# Designing a minibinder against a Telmatospirillum pentapeptide repeat protein

The target is a pentapeptide repeat-containing protein from Telmatospirillum.

Target sequence: MFRLSGLASALEHMADFQTFSCAIVEDVVMPAKPLPDMSDATLIRCDLTAASMPEDLGNALFVDCRMSGLSFKGANIFNTRFIRCDLSGCRFVGCDLSAAQFEDCRLDDEAFQDSDIDTIEIIRSGATIAA

Starting binder sequence: PSQELRRKVWREVDEIVLKHLKEFAKEVDENPGMSDEEIFRAFLKQFEKMKKEVSKVAEKFGVSEELAFKMIRGAIYLHAWLNGPN

Here is the predicted structure of the unmutated complex.
């Protein structure tokens, strides 16, 4: 493992760096800590189950990700796509789900309880989808 | 740009960023006693090199510098976040 000495100190002077915005992250098992905002980010084959979700993931794309049990409380999920993701145990409470898409995802029946789902698209997804 | 093109650009950007972060970290490791200001200026030197190299990646793939430079910032923070304390 390579140590990136000095980086934390340097970034204290770069106020607008605290985001994965536009990053394309593949094959990462996320550590048990809060994820930063990730608007416009793409995550592929990542395991996010140990982390906690940020407030902003608008226009993001998640493909083949393990995301079971995560809380999306109050998140911006505008125009975000989930493809072949395990979202079992997730609840989308108070989120902006406008134009969000879920394709071939595992989702509990309760995932969108009390949510406005007028503009979301759910394709081949649900509690019975094989993980 | 298409997701396939974005992935190709990202891979080259991330490689460049990581190379320069390693050079930055090496300088910090080799100079114990650097002040916070000296550390920041060493980082800025490497950051300028990243921008020069990544600008060529943007031109190579025909994507905007705006996108490619956002990828620099994303890559820097991703590495800091993955290697930082829990």
């Amino acid at each position: 493992m390579f140590r990136l000495s000095g980086l934390a100190s340097a970034l204290e002077h770069m106020a607008d760096f605290q985001t994965f915005s536009c990053a394309i992250v593949e094959d990462v098992v996320m550590p048990a800590k809060p994820l930063p905002d990730m608007s416009d980010a793409t995550l592929i084959r990542c395991d996010l189950t140990a982390a906690s979700m940020p407030e902003d993931l608008g226009n993001a794309l998640f493909v083949d990700c393990r995301m079971s049990g995560l809380s999306f409380k109050g998140a911006n999920i505008f125009n975000t796509r989930f493809i072949r993701c395990d979202l079992s145990g997730c609840r989308f409470v108070g989120c902006d789900l406008s134009a969000a898409q879920f394709e071939d995802c595992r989702l509990d029946d309760e995932a969108f309880q009390d949510s406005d789902i007028d503009t979301i698209e759910i394709i081949r997804s649900g509690a019975t989808i094989a993980a | 740009p298409s997701q396939e093109l974005r992935r190709k650009v990202w891979r080259e950007v991330d490689e460049i960023v990581l190379k320069h972060l390693k050079e930055f970290a090496k300088e910090v490791d080799e100079n114990p006693g650097m002040s916070d200001e000296e550390i920041f200026r060493a980082f800025l030197k490497q950051f300028e090199k990243m921008k020069k190299e990544v600008s060529k990646v943007a031109e190579k793939f025909g994507v905007s510098e705006e996108l490619a430079f956002k990828m620099i910032r994303g890559a820097i923070y991703l590495h800091a976040w993955l290697n930082g304390p829990n």

Nothing here was measured: all structures and outcomes are computed predictions.

## Helices 2 and 3 along target L7 to F20

The first round combines F43Y in binder helix 2 with N83A in helix 3 and is predicted to be harmless, so the starting design remains the baseline. Tyrosine covers target L7, A10 and M14 just as phenylalanine does, suggesting room for the added hydroxyl. Binder position 83 only grazes the target's N-terminal stretch with either side chain.

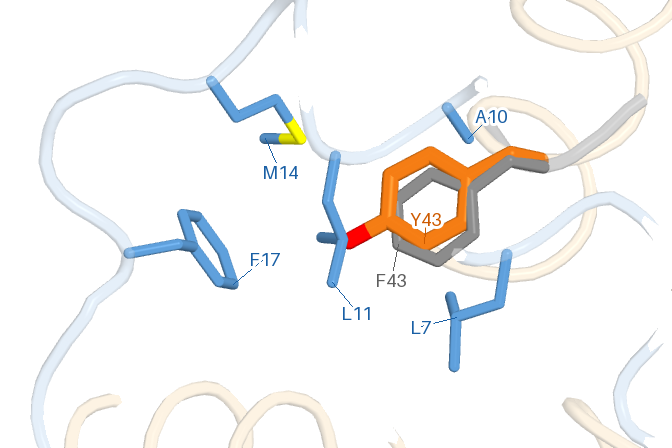
F43Y beside target L7, A10 and M14, with the old side chain in gray, the new one in orange and target residues in blue. Here and below, any dashes link polar atoms that lie close in one sampled model; the text goes by what most predictions agree on, which may be fewer bonds.

I76K and L78D, both in helix 3, rank far worse and are dropped. In the baseline, I76 rests on target L11 and F17, and L78 on target F20 and V25. The variant cannot be placed reliably on the target. Burying charges among these hydrophobic residues is the likely cost, though neither mutation is tested alone.

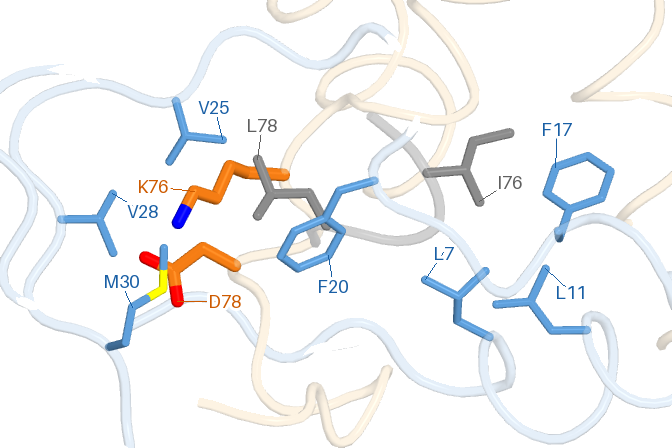
I76K and L78D laid onto the earlier design's pose, near target L11, F17, F20 and V25.

H79A, in the same helix, ranks level with the baseline and is not kept. Histidine and alanine both just brush target L4, so the ring seems to contribute little.

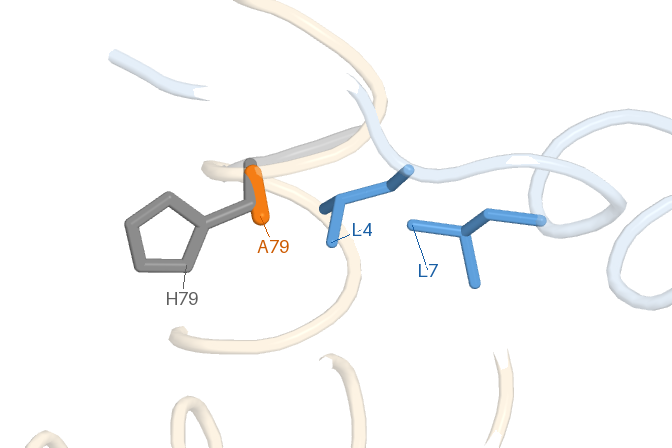
H79A with target L4 and L7.

## Helix 3 and the target's P31 to P36 loop

Pairing H79A with W81Y is predicted to be helpful, and the pair becomes the baseline. Like tryptophan, Y81 sits against target F20, P31 and K33 through P36. It gives up target M30, and a hydrogen bond to the backbone of target K33 appears where tryptophan had one to P34. Binder L82 gains target V28, while binder A25 loses target S5. Since H79A alone changes little, W81Y probably supplies the gain, perhaps because the smaller ring fits this loop better.

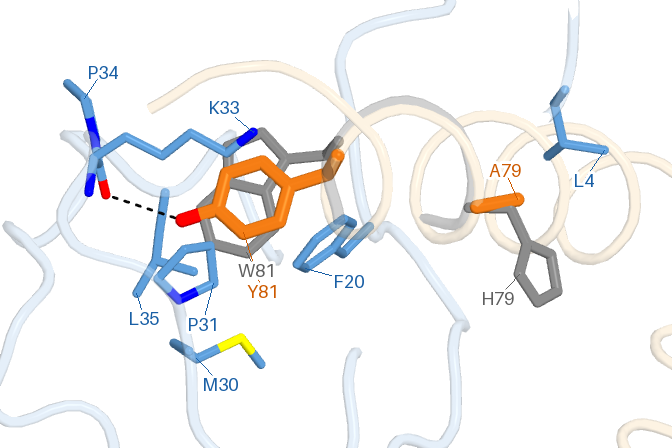
W81Y and H79A with target L4, F20, P31, K33 and P34.

## Helix 1 and the binder's tail

K22W with A25L, in helix 1, makes no real difference to the ranking, and the baseline stands. W22 keeps the contact with target F2, and L25 reaches that ring as well as target L4. However, binder V28 loses target S5 and G6, and binder D29 loses its hydrogen bond to S5. The gains and losses may cancel.

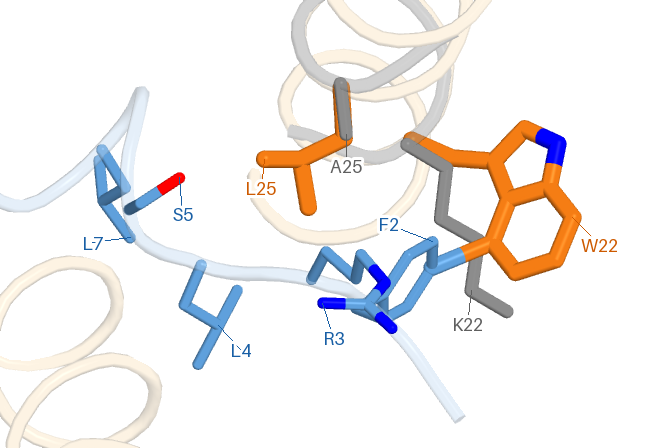
K22W and A25L beside target F2, L4 and S5.

A round with W10E in helix 1 and N86H at the C-terminus is predicted to be very harmful and is discarded. Binder W10 lies on target A23 and I24 and hydrogen bonds to the I24 backbone, whereas N86 only skims target P31 to K33. No dependable docked arrangement emerges for the variant. Loss of the tryptophan is the more plausible cause, but the pairing leaves that unproven.

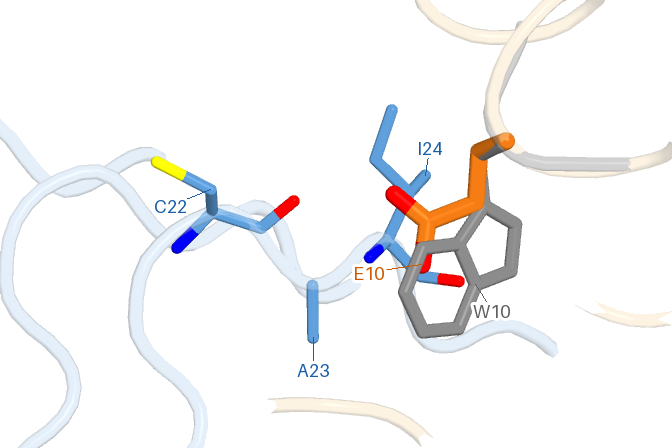
W10E laid onto the earlier design's pose, near target C22, A23 and I24.

N86V alone ranks better and is carried forward. Where asparagine made only glancing contact, valine settles against target A8, as does binder P85. Backbone hydrogen bonding to target K33 passes from binder G84 and P85 to V86, and binder V28 loses target G6. A nonpolar end residue appears to help seat the tail.

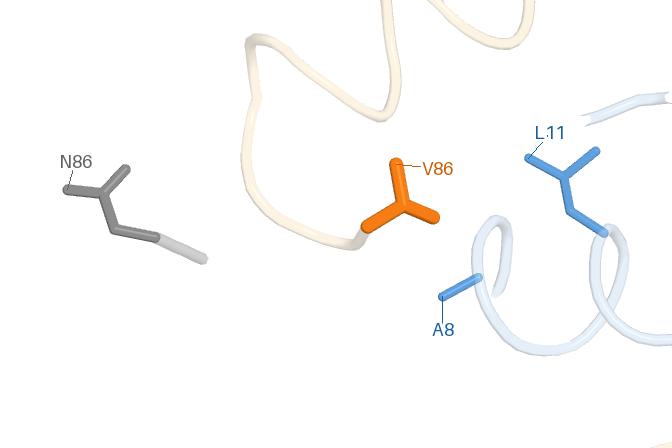
N86V near target A8 and L11, with the old binder laid onto the new pose.

## The central face around target F17, F20 and C22

In helix 2, F47M is predicted to be harmless but is not adopted. Phenylalanine touches target M14 and F17, while methionine finds no lasting partner, and other contacts shift around target S5 to L11. The aromatic contact at this position appears dispensable.

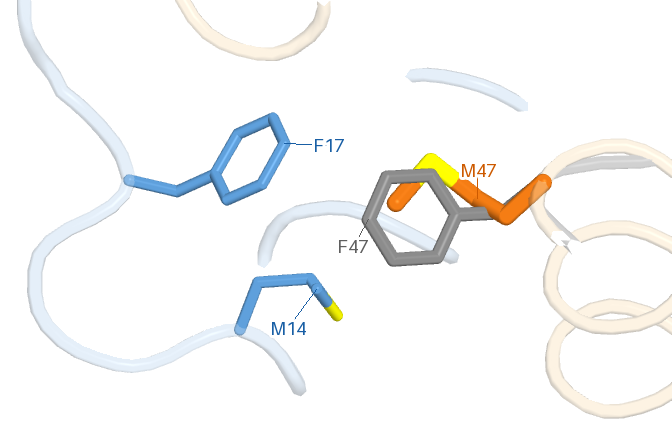
F47M with target M14 and F17.

M71F in helix 3 ranks worse, so methionine stays. Both side chains meet target C22, but with phenylalanine present, binder L67 no longer does. The rigid ring may crowd a spot that flexible methionine can share.

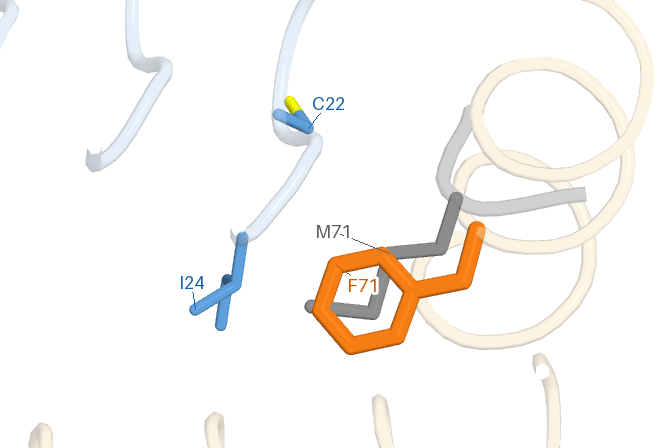
M71F beside target C22 and I24.

Together, Y77L and L78Y in helix 3 rank far worse and are rejected. L77 retains target Q18, F20 and P36 but lacks tyrosine's reach to F17 and T19. Y78 keeps target V25, trades F20 for V28 and hydrogen bonds to the E26 backbone, while binder P85 leaves target A8. The new contacts apparently cannot make up for thinner packing around the target's two central phenylalanines.

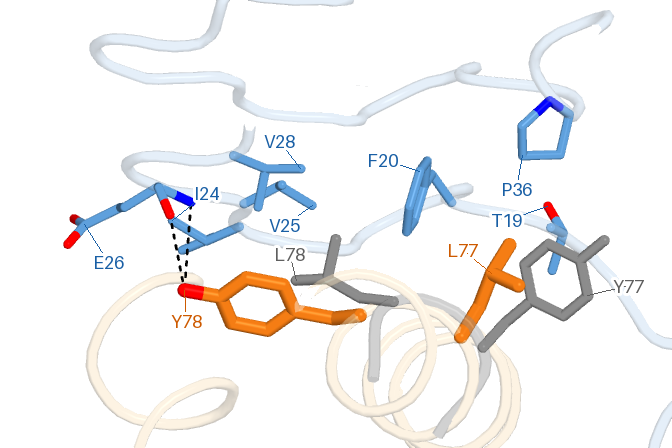
Y77L and L78Y among target T19, F20, V25, E26, V28 and P36.

## Helix 3 and the tail, from target L4 to S21

A80H leaves the ranking about where it was, and the baseline keeps alanine. Histidine extends this helix 3 contact from target L7 to A8 and L11. Meanwhile the tail rearranges, binder F47 loses target M14, and binder Y81 loses a hydrogen bond that it makes to target P34 in the baseline. The site seems to accept more bulk without rewarding it.

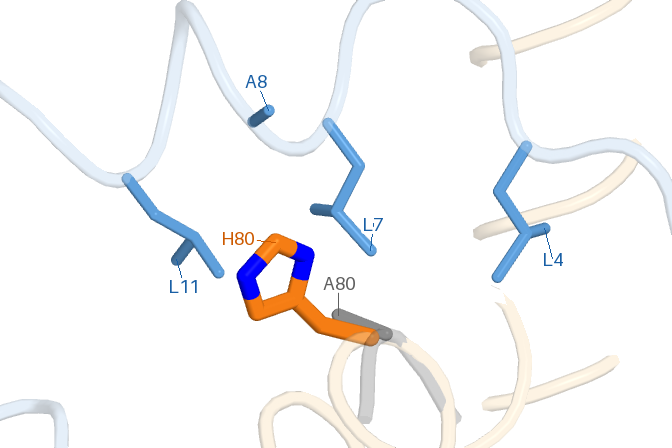
A80H with target L7, A8 and L11.

G74S in helix 3 and P85D in the tail are predicted to be helpful, and both enter the baseline. Glycine hardly reaches the target, but serine hydrogen bonds to the backbone of target T19 and S21 and leans on F20. D85 touches target A8 as proline did, and binder Y77 loses target T19. The contacts point to serine, whose short hydroxyl can satisfy exposed backbone groups in a tight gap, although this round does not separate the mutations.

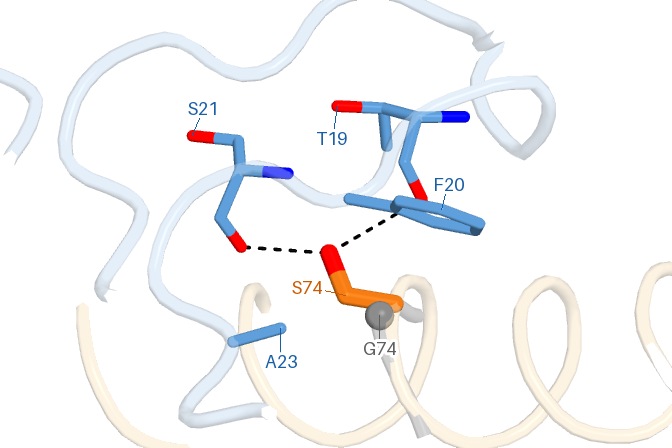
G74S beside target T19, F20 and S21.

With A79S, the design ranks about the same, and alanine is retained. Either residue makes only marginal contact with target L4, as histidine did, consistent with a position at the rim of the interface.

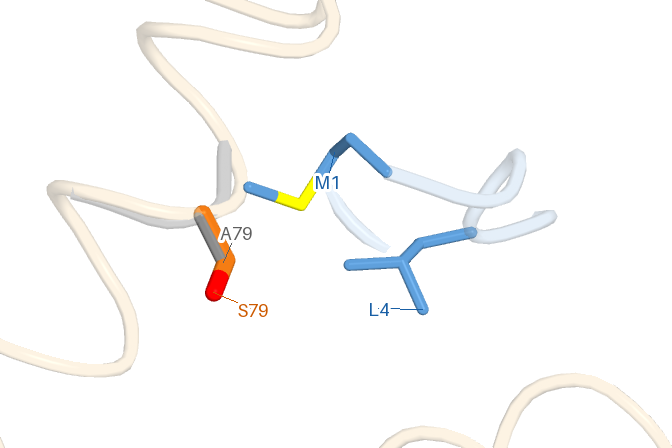
A79S near target M1 and L4.

## Target L11 and F17, and the S5 and S9 edge

Combining D36L in helix 2 with I76T in helix 3 is predicted to be very harmful, and neither is kept. In the baseline, D36 is barely within reach of target S9, while I76 nestles against target L11 and F17. The variant has no trustworthy placement. Both rounds that make position 76 more polar end this way, suggesting a need for a hydrophobic side chain, though each includes another mutation.

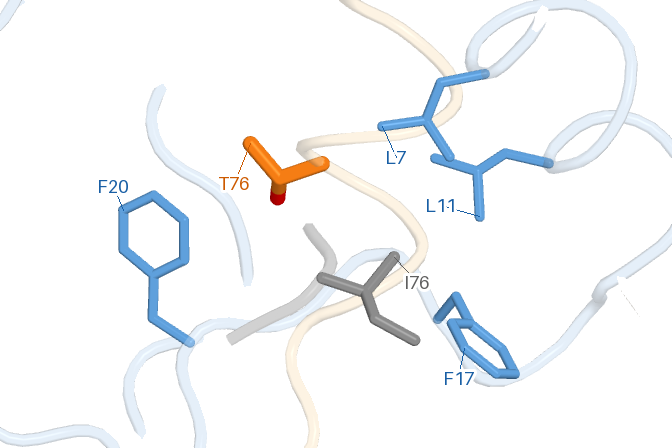
I76T laid onto the earlier design's pose, near target L7, L11, F17 and F20.

D29E in helix 1 with Y77G in helix 3 ranks worse and is set aside. E29 preserves the hydrogen bond to target S5, but glycine gives up tyrosine's packing against target F17, Q18, F20 and P36. Hydrogen bonds from binder Y81 to target P34 and from binder V86 to target K33 also disappear. The missing ring is the likelier cause, and glycine may loosen the helix too.

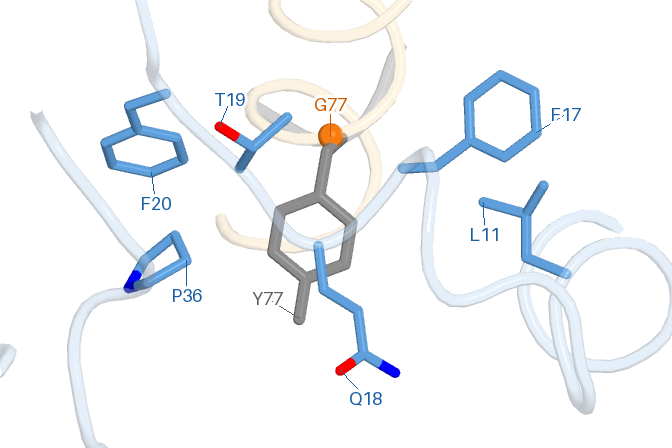
Y77G with target F17, Q18, F20 and P36.

## The target's N-terminal segment

K22L in helix 1 is predicted to be harmless, and the baseline is unchanged. Leucine lies against target F2 as lysine does, so lysine's carbon chain probably already provides what this contact needs.

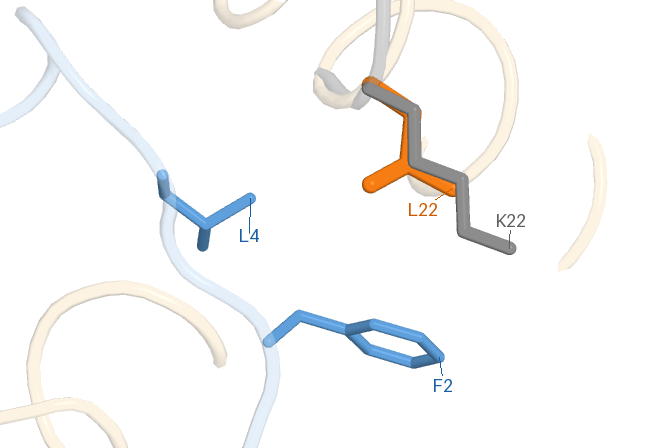
K22L beside target F2 and L4.

L21I in helix 1 and L44M in helix 2 rank on a par with the baseline and are not taken up. Isoleucine firms up a faint contact with target L4 and L7, methionine keeps leucine's contact with target M14, and binder D85 slips off target A8. These conservative hydrophobic swaps seem to be tolerated.

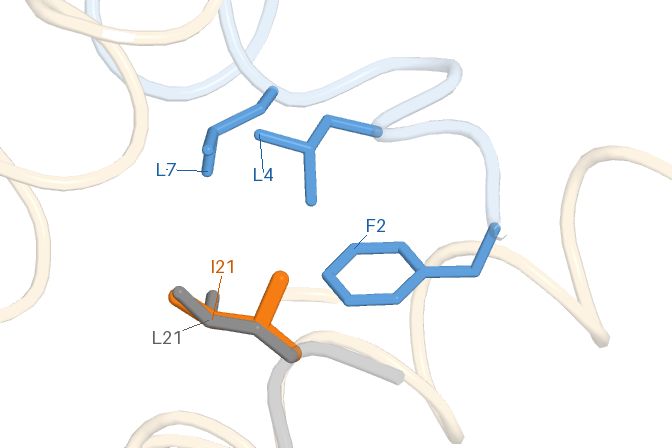
L21I with target F2, L4 and L7.

K22E in helix 1, paired with D85P in the tail, ranks neither better nor worse, so the baseline holds. Glutamate largely lets go of target F2, the restored proline touches target L4 as well as A8, and binder A25 gains target R3. That proline returns at no evident cost supports G74S as the source of the earlier gain.

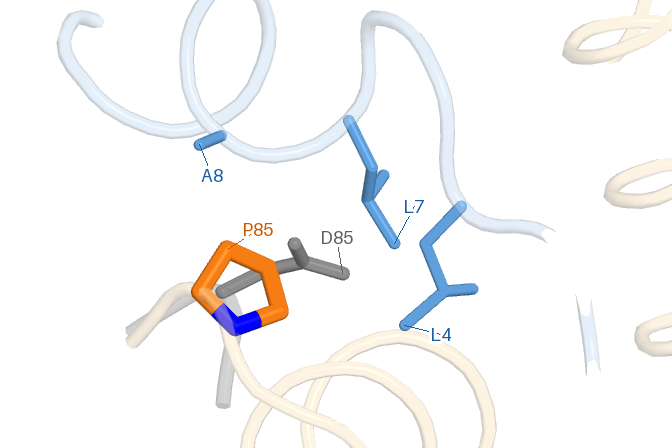
D85P near target L4, L7 and A8.

## The whole interface

The best design carries G74S, H79A, W81Y, P85D and N86V. It ranks far better than the start, and its interface is predicted with confidence.

Final binder sequence: PSQELRRKVWREVDEIVLKHLKEFAKEVDENPGMSDEEIFRAFLKQFEKMKKEVSKVAEKFGVSEELAFKMIRSAIYLAAYLNGDV

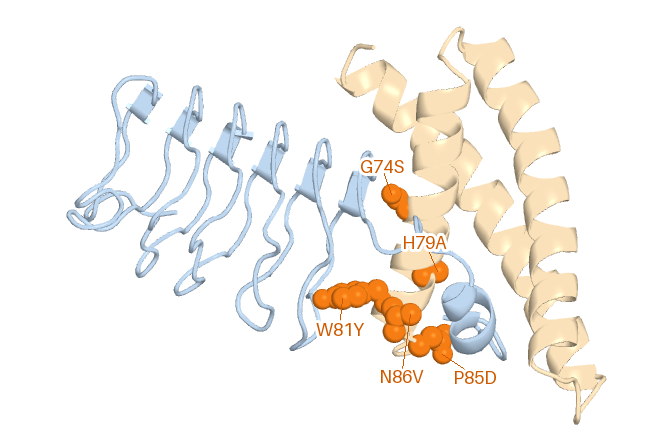
The final complex, with the target in pale blue, the binder in pale orange and side chains that differ from the start as orange spheres.

The predictions favor a binder that covers the target's hydrophobic center with helix 3. That means aliphatic residues at binder 76 and 78, against target L11, F17, F20 and V25, and a broad aromatic ring at 77. Tyrosine is preferred to tryptophan at 81, facing the target's P31 to P36 loop. A small hydrogen bond donor appears to suit 74, opposite the backbone of target T19 and S21, and valine is favored over asparagine at 86.

On the flanks, binder W10 appears to anchor helix 1 at target A23 and I24, with a salt bridge from binder R7 to target E26 nearby. Binder F40 and F43 cover the target surface around A10 and M14. R7 and F40 are never mutated, so their roles rest on modelled contacts alone. Binder positions 21, 22, 25, 43, 44, 47, 79, 80 and 83 accept the substitutions tried with little predicted effect.

The predictions disfavor designs that put polar or charged residues at binder 76, aspartate or tyrosine at 78, or a bulky ring at 71, as well as those that remove the aromatic side chain at 10 or 77. Apart from position 71, these warnings come from paired mutations. Extra contacts at the rim often bring no advantage, and the favored designs refine the fit while leaving the hydrophobic center covered.